Client: The target is a UPF0033 domain-containing protein from Cycloclasticus.

Target sequence: MKYDITLDAKGLNCPLPLLRLKQQLQKSSPGDIIKMLATDPASHLDVGVFIDKSNHQMLRHERDDDIQCFYIKVAD

Starting nanobody: QLQLVETGGGLVKPGGSLRLSCVVSGFSVSTNAMAWVRQAPGKELEWVSSIFGRTGFIYYEDSVKGRFTISTDNAKNTLYLQMSSLKPEDTAVYYCARLVNPFTRQTYWGQGTQVTVSS

Folding the sequences together gives this model.
């Protein structure tokens, strides 16, 4: 999937991946697609809740072994 | 005031089907992140499936993909888990959960419903 920004949060545990995502969203432009990488097994729950409470859009979630990948579209 | 009540568990043979229900009061399933969690005897809690009310995004644990379907009925304020092709490994207490704060992982749980898959 095409994307504009990579956010590497591998090796980080709650709440650090979300704090990094929040910071990235604040400096990203509407329509940007962020590819976020995380290794915390429960990242899908944390990121899912965070995006659900926001105006941003979760485009895709993938898992490859211990690495989870989220594609997030920044809201207008 | 906040309540999550699971029903629909029971004894079923391998290959069978069950539908679990979670009737919710005190908040709306349509605007909240909801999940099914299970615990088999002597094992740790396992996150089975999640549905996110605003985005509509749905998540499944790999071992249940293609066999389980999570859904909501907003008019009845109810969360469902349709389980098919059940295996003995699916034997567990199933809990309905509301995921509240993603920075602390604050979660509210129901009382659980027993699912037993046995010949």
């Amino acid at each position: 999937m095409k994307y504009d920004i990579t956010l590497d949060a591998k090796g980080l545990n709650c709440p650090l991946p979300l704090l990094r995502l929040k910071q990235q969203l604040q400096k990203s432009s509407p329509g940007d697609i962020i590819k976020m990488l995380a290794t915390d097994p429960a990242s899908h729950l944390d990121v899912g809740v965070f995006i659900d409470k926001s105006n941003h859009q979760m485009l895709r979630h993938e898992r490859d072994d211990d690495i989870q990948c989220f594609y997030i579209k920044v809201a207008d | 005031q906040l309540q999550l009540v699971e029903t629909g568990g029971g004894l079923v043979k391998p290959g069978g089907s069950l539908r679990l229900s979670c009737v919710v009061s005190g908040f709306s399933v349509s605007t909240n992140a909801m999940a099914w969690v299970r615990q088999a005897p002597g094992k740790e809690l396992e996150w089975v499936s999640s549905i996110f009310g605003r985005t509509g995004f749905i998540y499944y644990e790999d071992s249940v993909k293609g066999r389980f379907t999570i859904s909501t009925d907003n008019a009845k304020n109810t969360l469902y888990l349709q389980m098919s092709s059940l295996k003995p490994e699916d034997t567990a207490v199933y809990y309905c959960a509301r995921l509240v704060n993603p920075f602390t992982r604050q979660t509210y749980w129901g009382q659980g419903t027993q699912v037993t898959v046995s010949s």

Consultant: Every structure and binding outcome here is a computed prediction, with no measurement behind it.

Client: Numbering each chain sequentially, what does F57Y do in the binder's CDR2?

Consultant: It is expected to make little difference. Either ring rests against target M58 and H61, and the hydroxyl adds no contact, so the starting design remains the parent sequence.

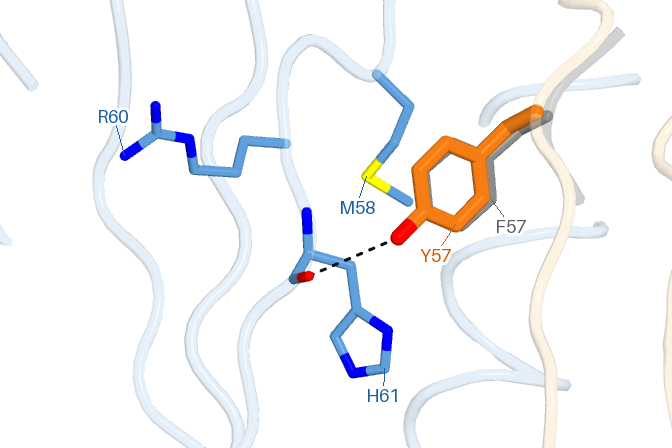
F57Y beside target M58, R60 and H61, with the old side chain gray, the new one orange and target residues blue. Here and below, any dashes link polar atoms that lie close in one sampled model; a bond that most other predictions lack is treated as absent in the text.

Client: What about F52V with G53L, also in CDR2?

Consultant: That pair is expected to hurt. Binder F52 lies against target helix residues G48, V49 and D52, while the G53 backbone hydrogen-bonds to D52. The mutant cannot be placed reliably, and neither substitution can be blamed alone.

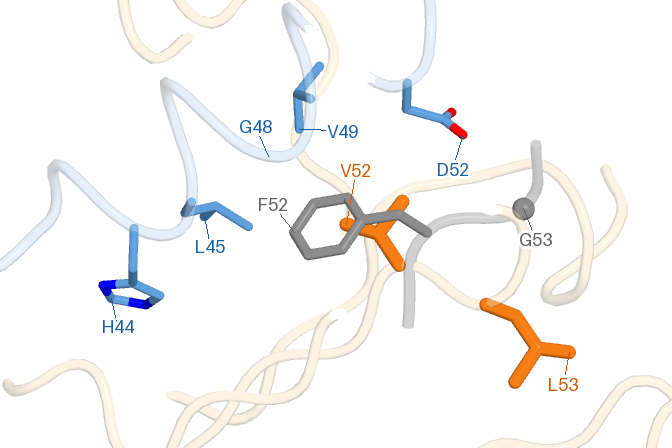
F52V and G53L with target G48, V49 and D52.

Client: And F57W?

Consultant: This one is expected to help, and it becomes the parent sequence. Tryptophan keeps target M58 and H61 and also reaches H44 and G48. The larger ring probably covers this patch better, although binder Y59 stops packing against target R63.

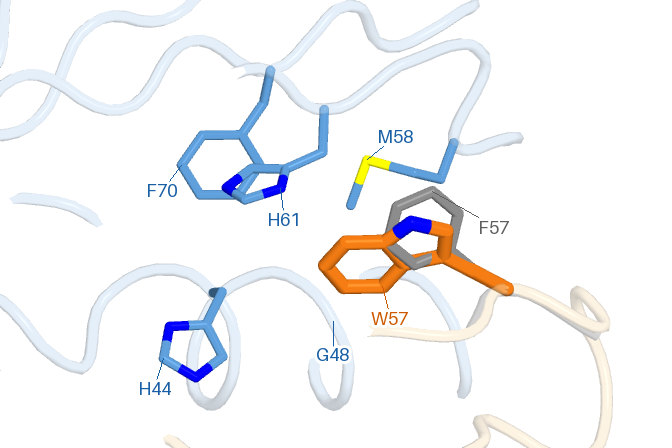
F57W among target H44, G48, M58 and H61.

Client: How does T55S fare in the same loop?

Consultant: No real change is expected, so T55 stays. Serine retains the hydroxyl and the hydrogen bonds to target D52. Neighbouring binder R54 loses its bonds to the backbone of target I51, S54 and H56, with no apparent cost here.

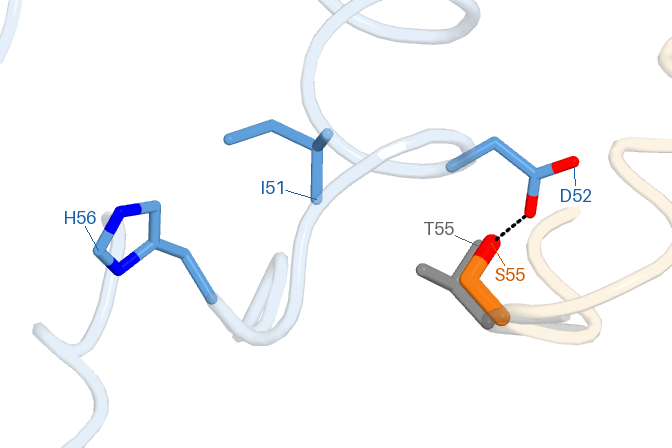
T55S near target I51, D52 and H56.

Client: What happens with Y59D in CDR2?

Consultant: It is expected to help and joins W57 in the parent sequence. Tyrosine touches target H44 and H61 and hydrogen-bonds to R63. Aspartate instead forms a salt bridge with R63, while binder framework residue W47 picks up H44. Pairing opposite charges plausibly outweighs losing the ring.

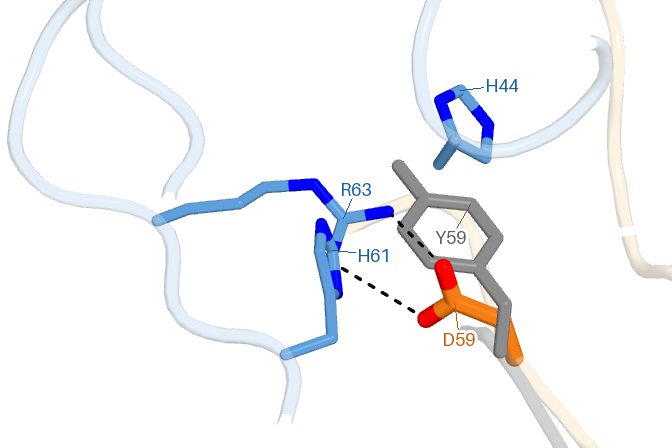
Y59D with target H44, H61 and R63.

Client: Moving to CDR3, what about P102L?

Consultant: Expect it to hurt badly. Proline nestles against target L18, D46, V49 and F50, whereas the leucine mutant has no dependable binding geometry. Proline's compact ring may both fit this surface and hold the loop in shape.

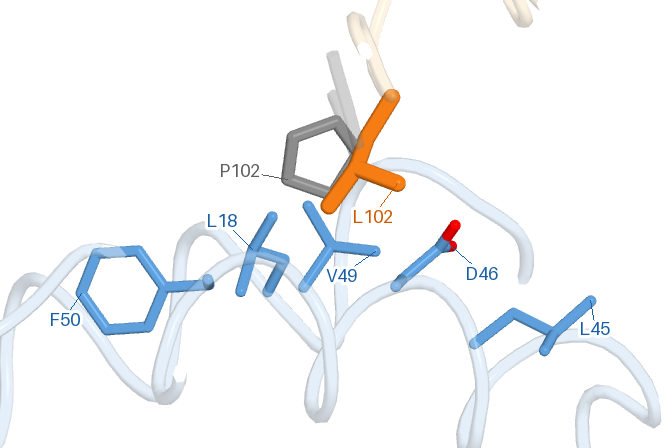
P102L amid target L18, D46, V49 and F50.

Client: And F103L next door?

Consultant: That is also expected to hurt greatly. Phenylalanine spans target P15, L18, L19 and F50, but leucine keeps only L18 and L19. Being hydrophobic seems insufficient without the ring's breadth.

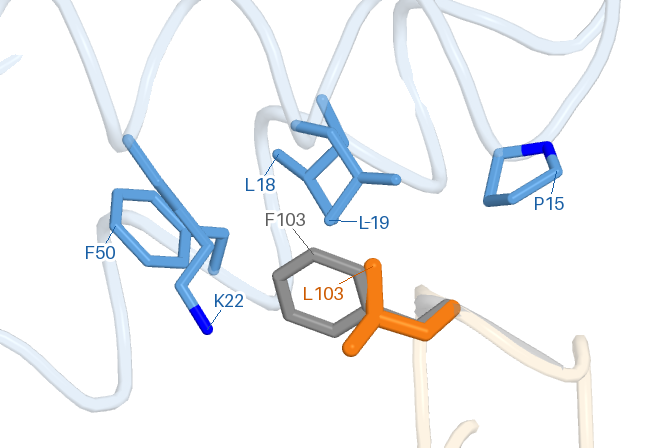
F103L facing target P15, L18, L19 and F50.

Client: What does R105Y do, further along CDR3?

Consultant: It should hurt severely, according to the prediction. Arginine touches target C14 and forms salt bridges with D40 and D46. Tyrosine leaves the binder's placement uncertain, perhaps because it offers those acidic residues no positive charge.

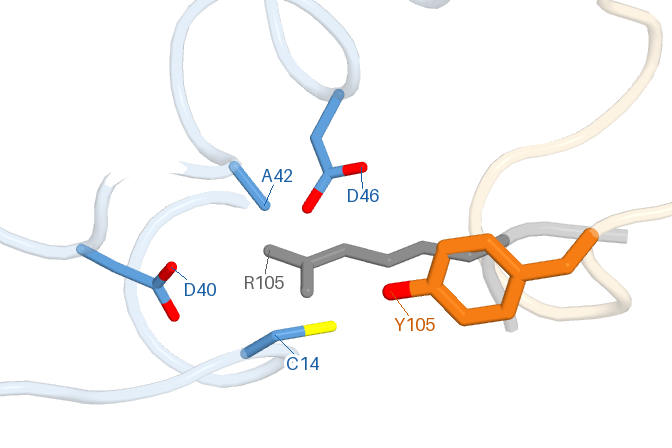
R105Y near target C14, D40 and D46.

Client: Back in CDR2, how about W57G?

Consultant: Glycine is expected to hurt a great deal. The contacts this position makes with target H44, G48, M58 and H61 disappear. Binder D62 gains a salt bridge with target R63, apparently too little to replace that aromatic surface.

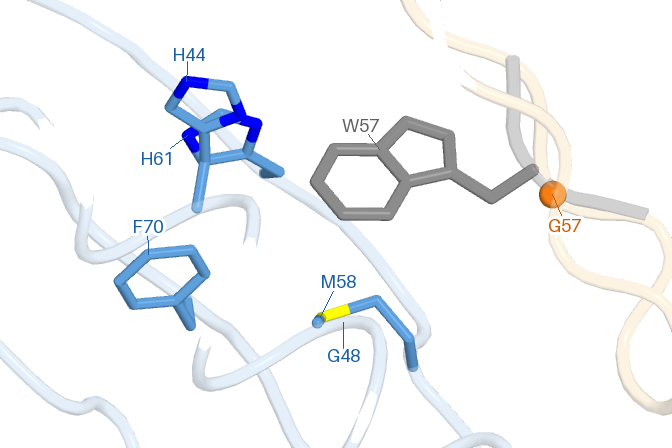
W57G with target H44, G48, M58 and H61.

Client: What about L99V in CDR3?

Consultant: It is expected to hurt sharply. Leucine touches target L45 and V49, while the shorter valine reaches only V49. Binder A33 now meets V49 too, but the reach to L45 seems to matter more.

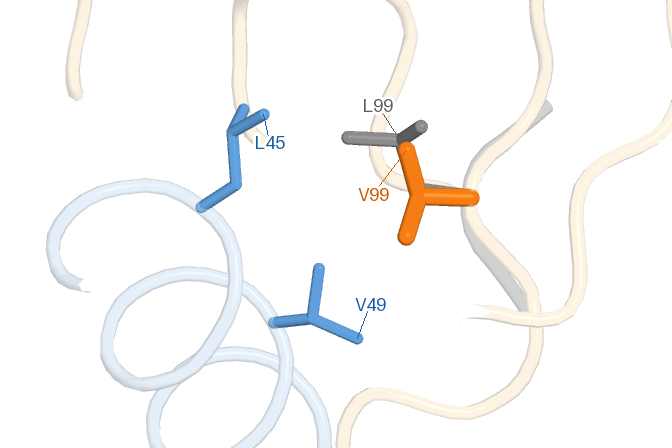
L99V beside target L45 and V49.

Client: And F52I in CDR2?

Consultant: Expect this substitution to hurt heavily. In the parent sequence, the ring lies across target L45, G48, V49 and D52; with isoleucine, no trustworthy arrangement emerges. Since G48 lacks a side chain, the helix there may suit a flat ring better than a branched chain.

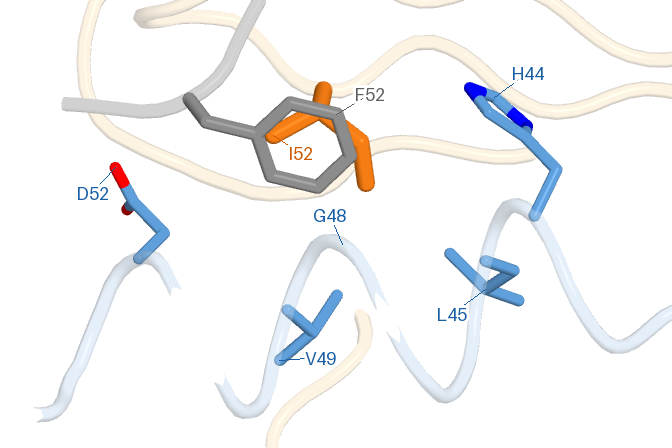
F52I against target L45, G48, V49 and D52.

Client: How does nearby R54Y compare?

Consultant: Tyrosine is expected to hurt. The arginine side chain hydrogen-bonds to the backbone of target I51, D52, S54 and H56, around the helix end, and touches N55. Tyrosine keeps only packing and its own backbone bond with D52, probably because it cannot mimic arginine's spread of donors.

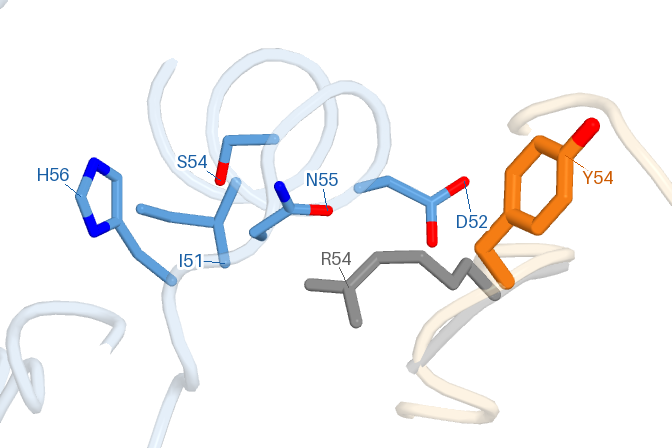
R54Y near target I51, D52, S54, N55 and H56.

Client: What if F52N in CDR2 comes with V100Q in CDR3?

Consultant: Together they are expected to hurt badly. The parent sequence has the F52 ring on the target helix and a V100 backbone bond to target K53; the mutant's position is unresolved. Losing the ring is a plausible cause, given F52I, but V100Q may contribute.

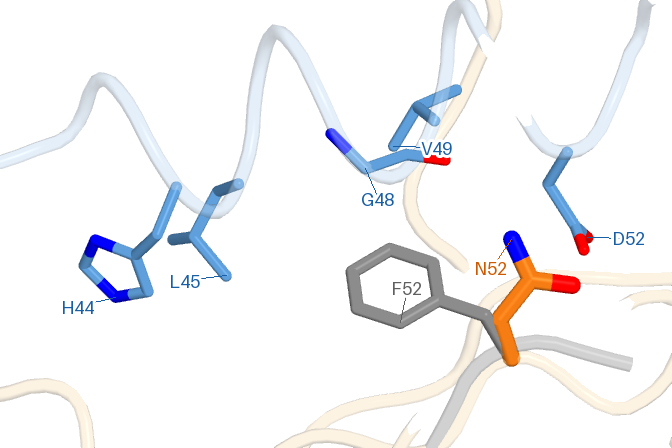
F52N laid onto the parent sequence's pose, with target L45, G48, V49 and D52.

Client: And G53R with F103V, in those same loops?

Consultant: This mutant is expected to hurt. Binder position 53 keeps its backbone bond to target D52, though binder T55 loses its side-chain bond there. Valine retains target P15 but gives up L18, L19 and F50. That echoes F103L, although the substitutions' effects cannot be separated.

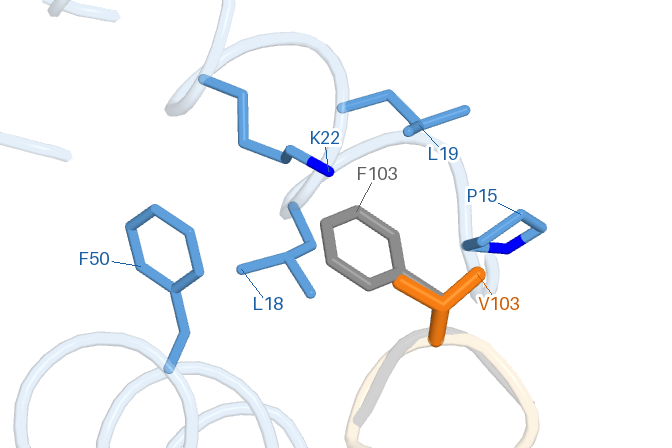
F103V with target P15, L18, L19 and F50.

Client: What does R105H do in CDR3?

Consultant: Histidine is expected to hurt. It touches target C14 and D46 and hydrogen-bonds to D46, but the salt bridges with D40 and D46 vanish, and binder F103 loses target P15. Shorter and mostly neutral, it seems only a partial substitute for arginine.

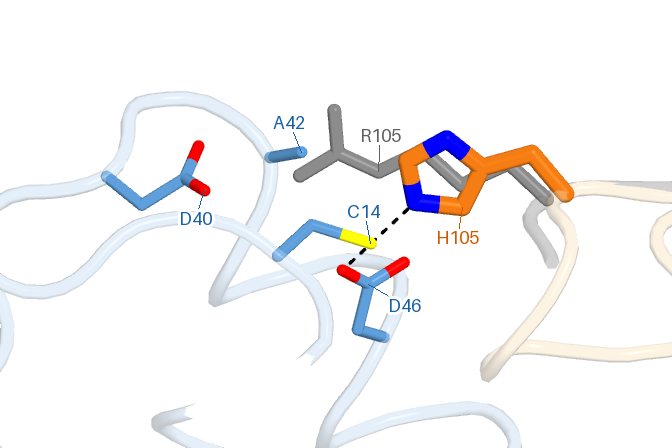
R105H beside target C14, D40 and D46.

Client: How about R54K in CDR2?

Consultant: Despite keeping the charge, it is expected to hurt. Lysine still contacts target D52 and hydrogen-bonds to N55 and the S54 backbone, but lacks arginine's side-chain bonds to the I51, D52 and H56 backbone. Arginine's shape may matter, though T55S disrupts similar bonds without penalty, so they are an incomplete explanation.

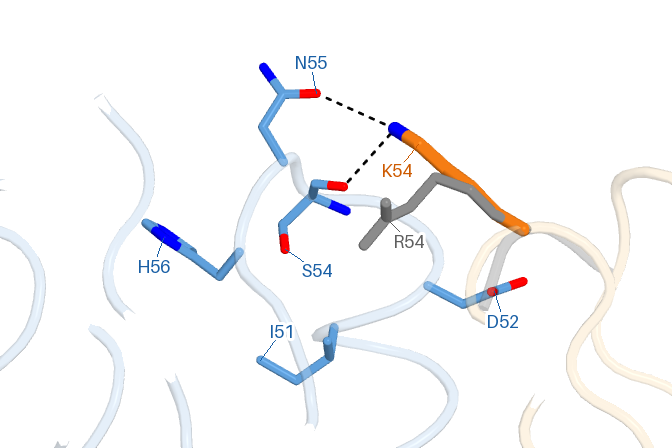
R54K among target I51, D52, S54, N55 and H56.

Client: What about N32R in CDR1 with Q106E in CDR3?

Consultant: The pair is expected to help, and both enter the parent sequence. Binder position 32 only grazes target D52 before and after, and position 106 makes no lasting target contact in either form. The contacts don't explain the gain, and neither substitution can take sole credit.

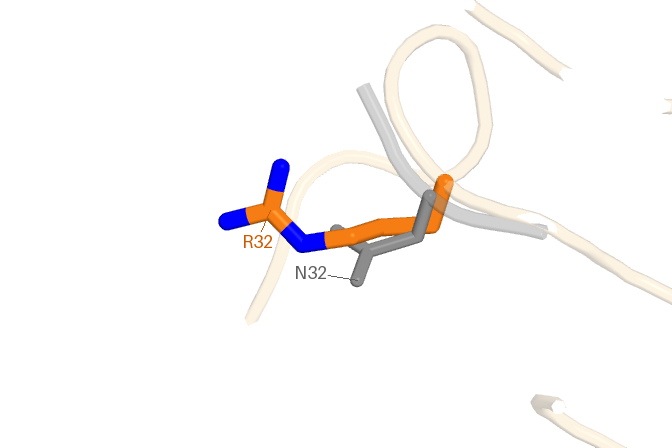
N32R, with no target residue close enough to be drawn.

Client: Which design comes out best overall?

Consultant: The one carrying N32R, F57W, Y59D and Q106E. It is predicted to be far better than the start, with a confidently modelled interface.

Its sequence: QLQLVETGGGLVKPGGSLRLSCVVSGFSVSTRAMAWVRQAPGKELEWVSSIFGRTGWIDYEDSVKGRFTISTDNAKNTLYLQMSSLKPEDTAVYYCARLVNPFTRETYWGQGTQVTVSS

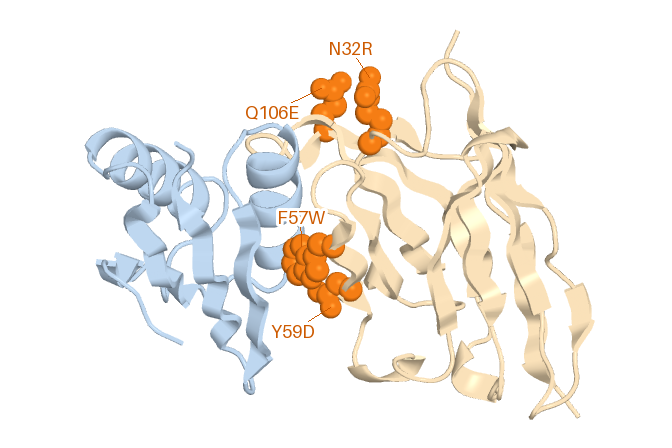
The final complex, with the target pale blue, the binder pale orange and side chains that differ from the start as orange spheres.

Client: So what does this target want from a binder?

Consultant: The predictions favor broad hydrophobic coverage of the target helix from H44 to K53 and its surroundings. On the binder, that means aromatic F52 and W57, leucine's reach at 99, compact P102, and the F103 ring across target P15, L18, L19 and F50.

Around that core, they favor binder D59 opposite target R63, R105 opposite target D40 and D46, and R54 at the helix end. Threonine or serine at 55 supplies a hydroxyl for target D52. Binder R32 and E106 are favored together, for unclear reasons.

They argue against removing the rings at binder positions 52, 57 or 103, shortening L99, or replacing P102, R54 or R105. Even substitutions that look conservative, such as L99V and R54K, are expected to hurt.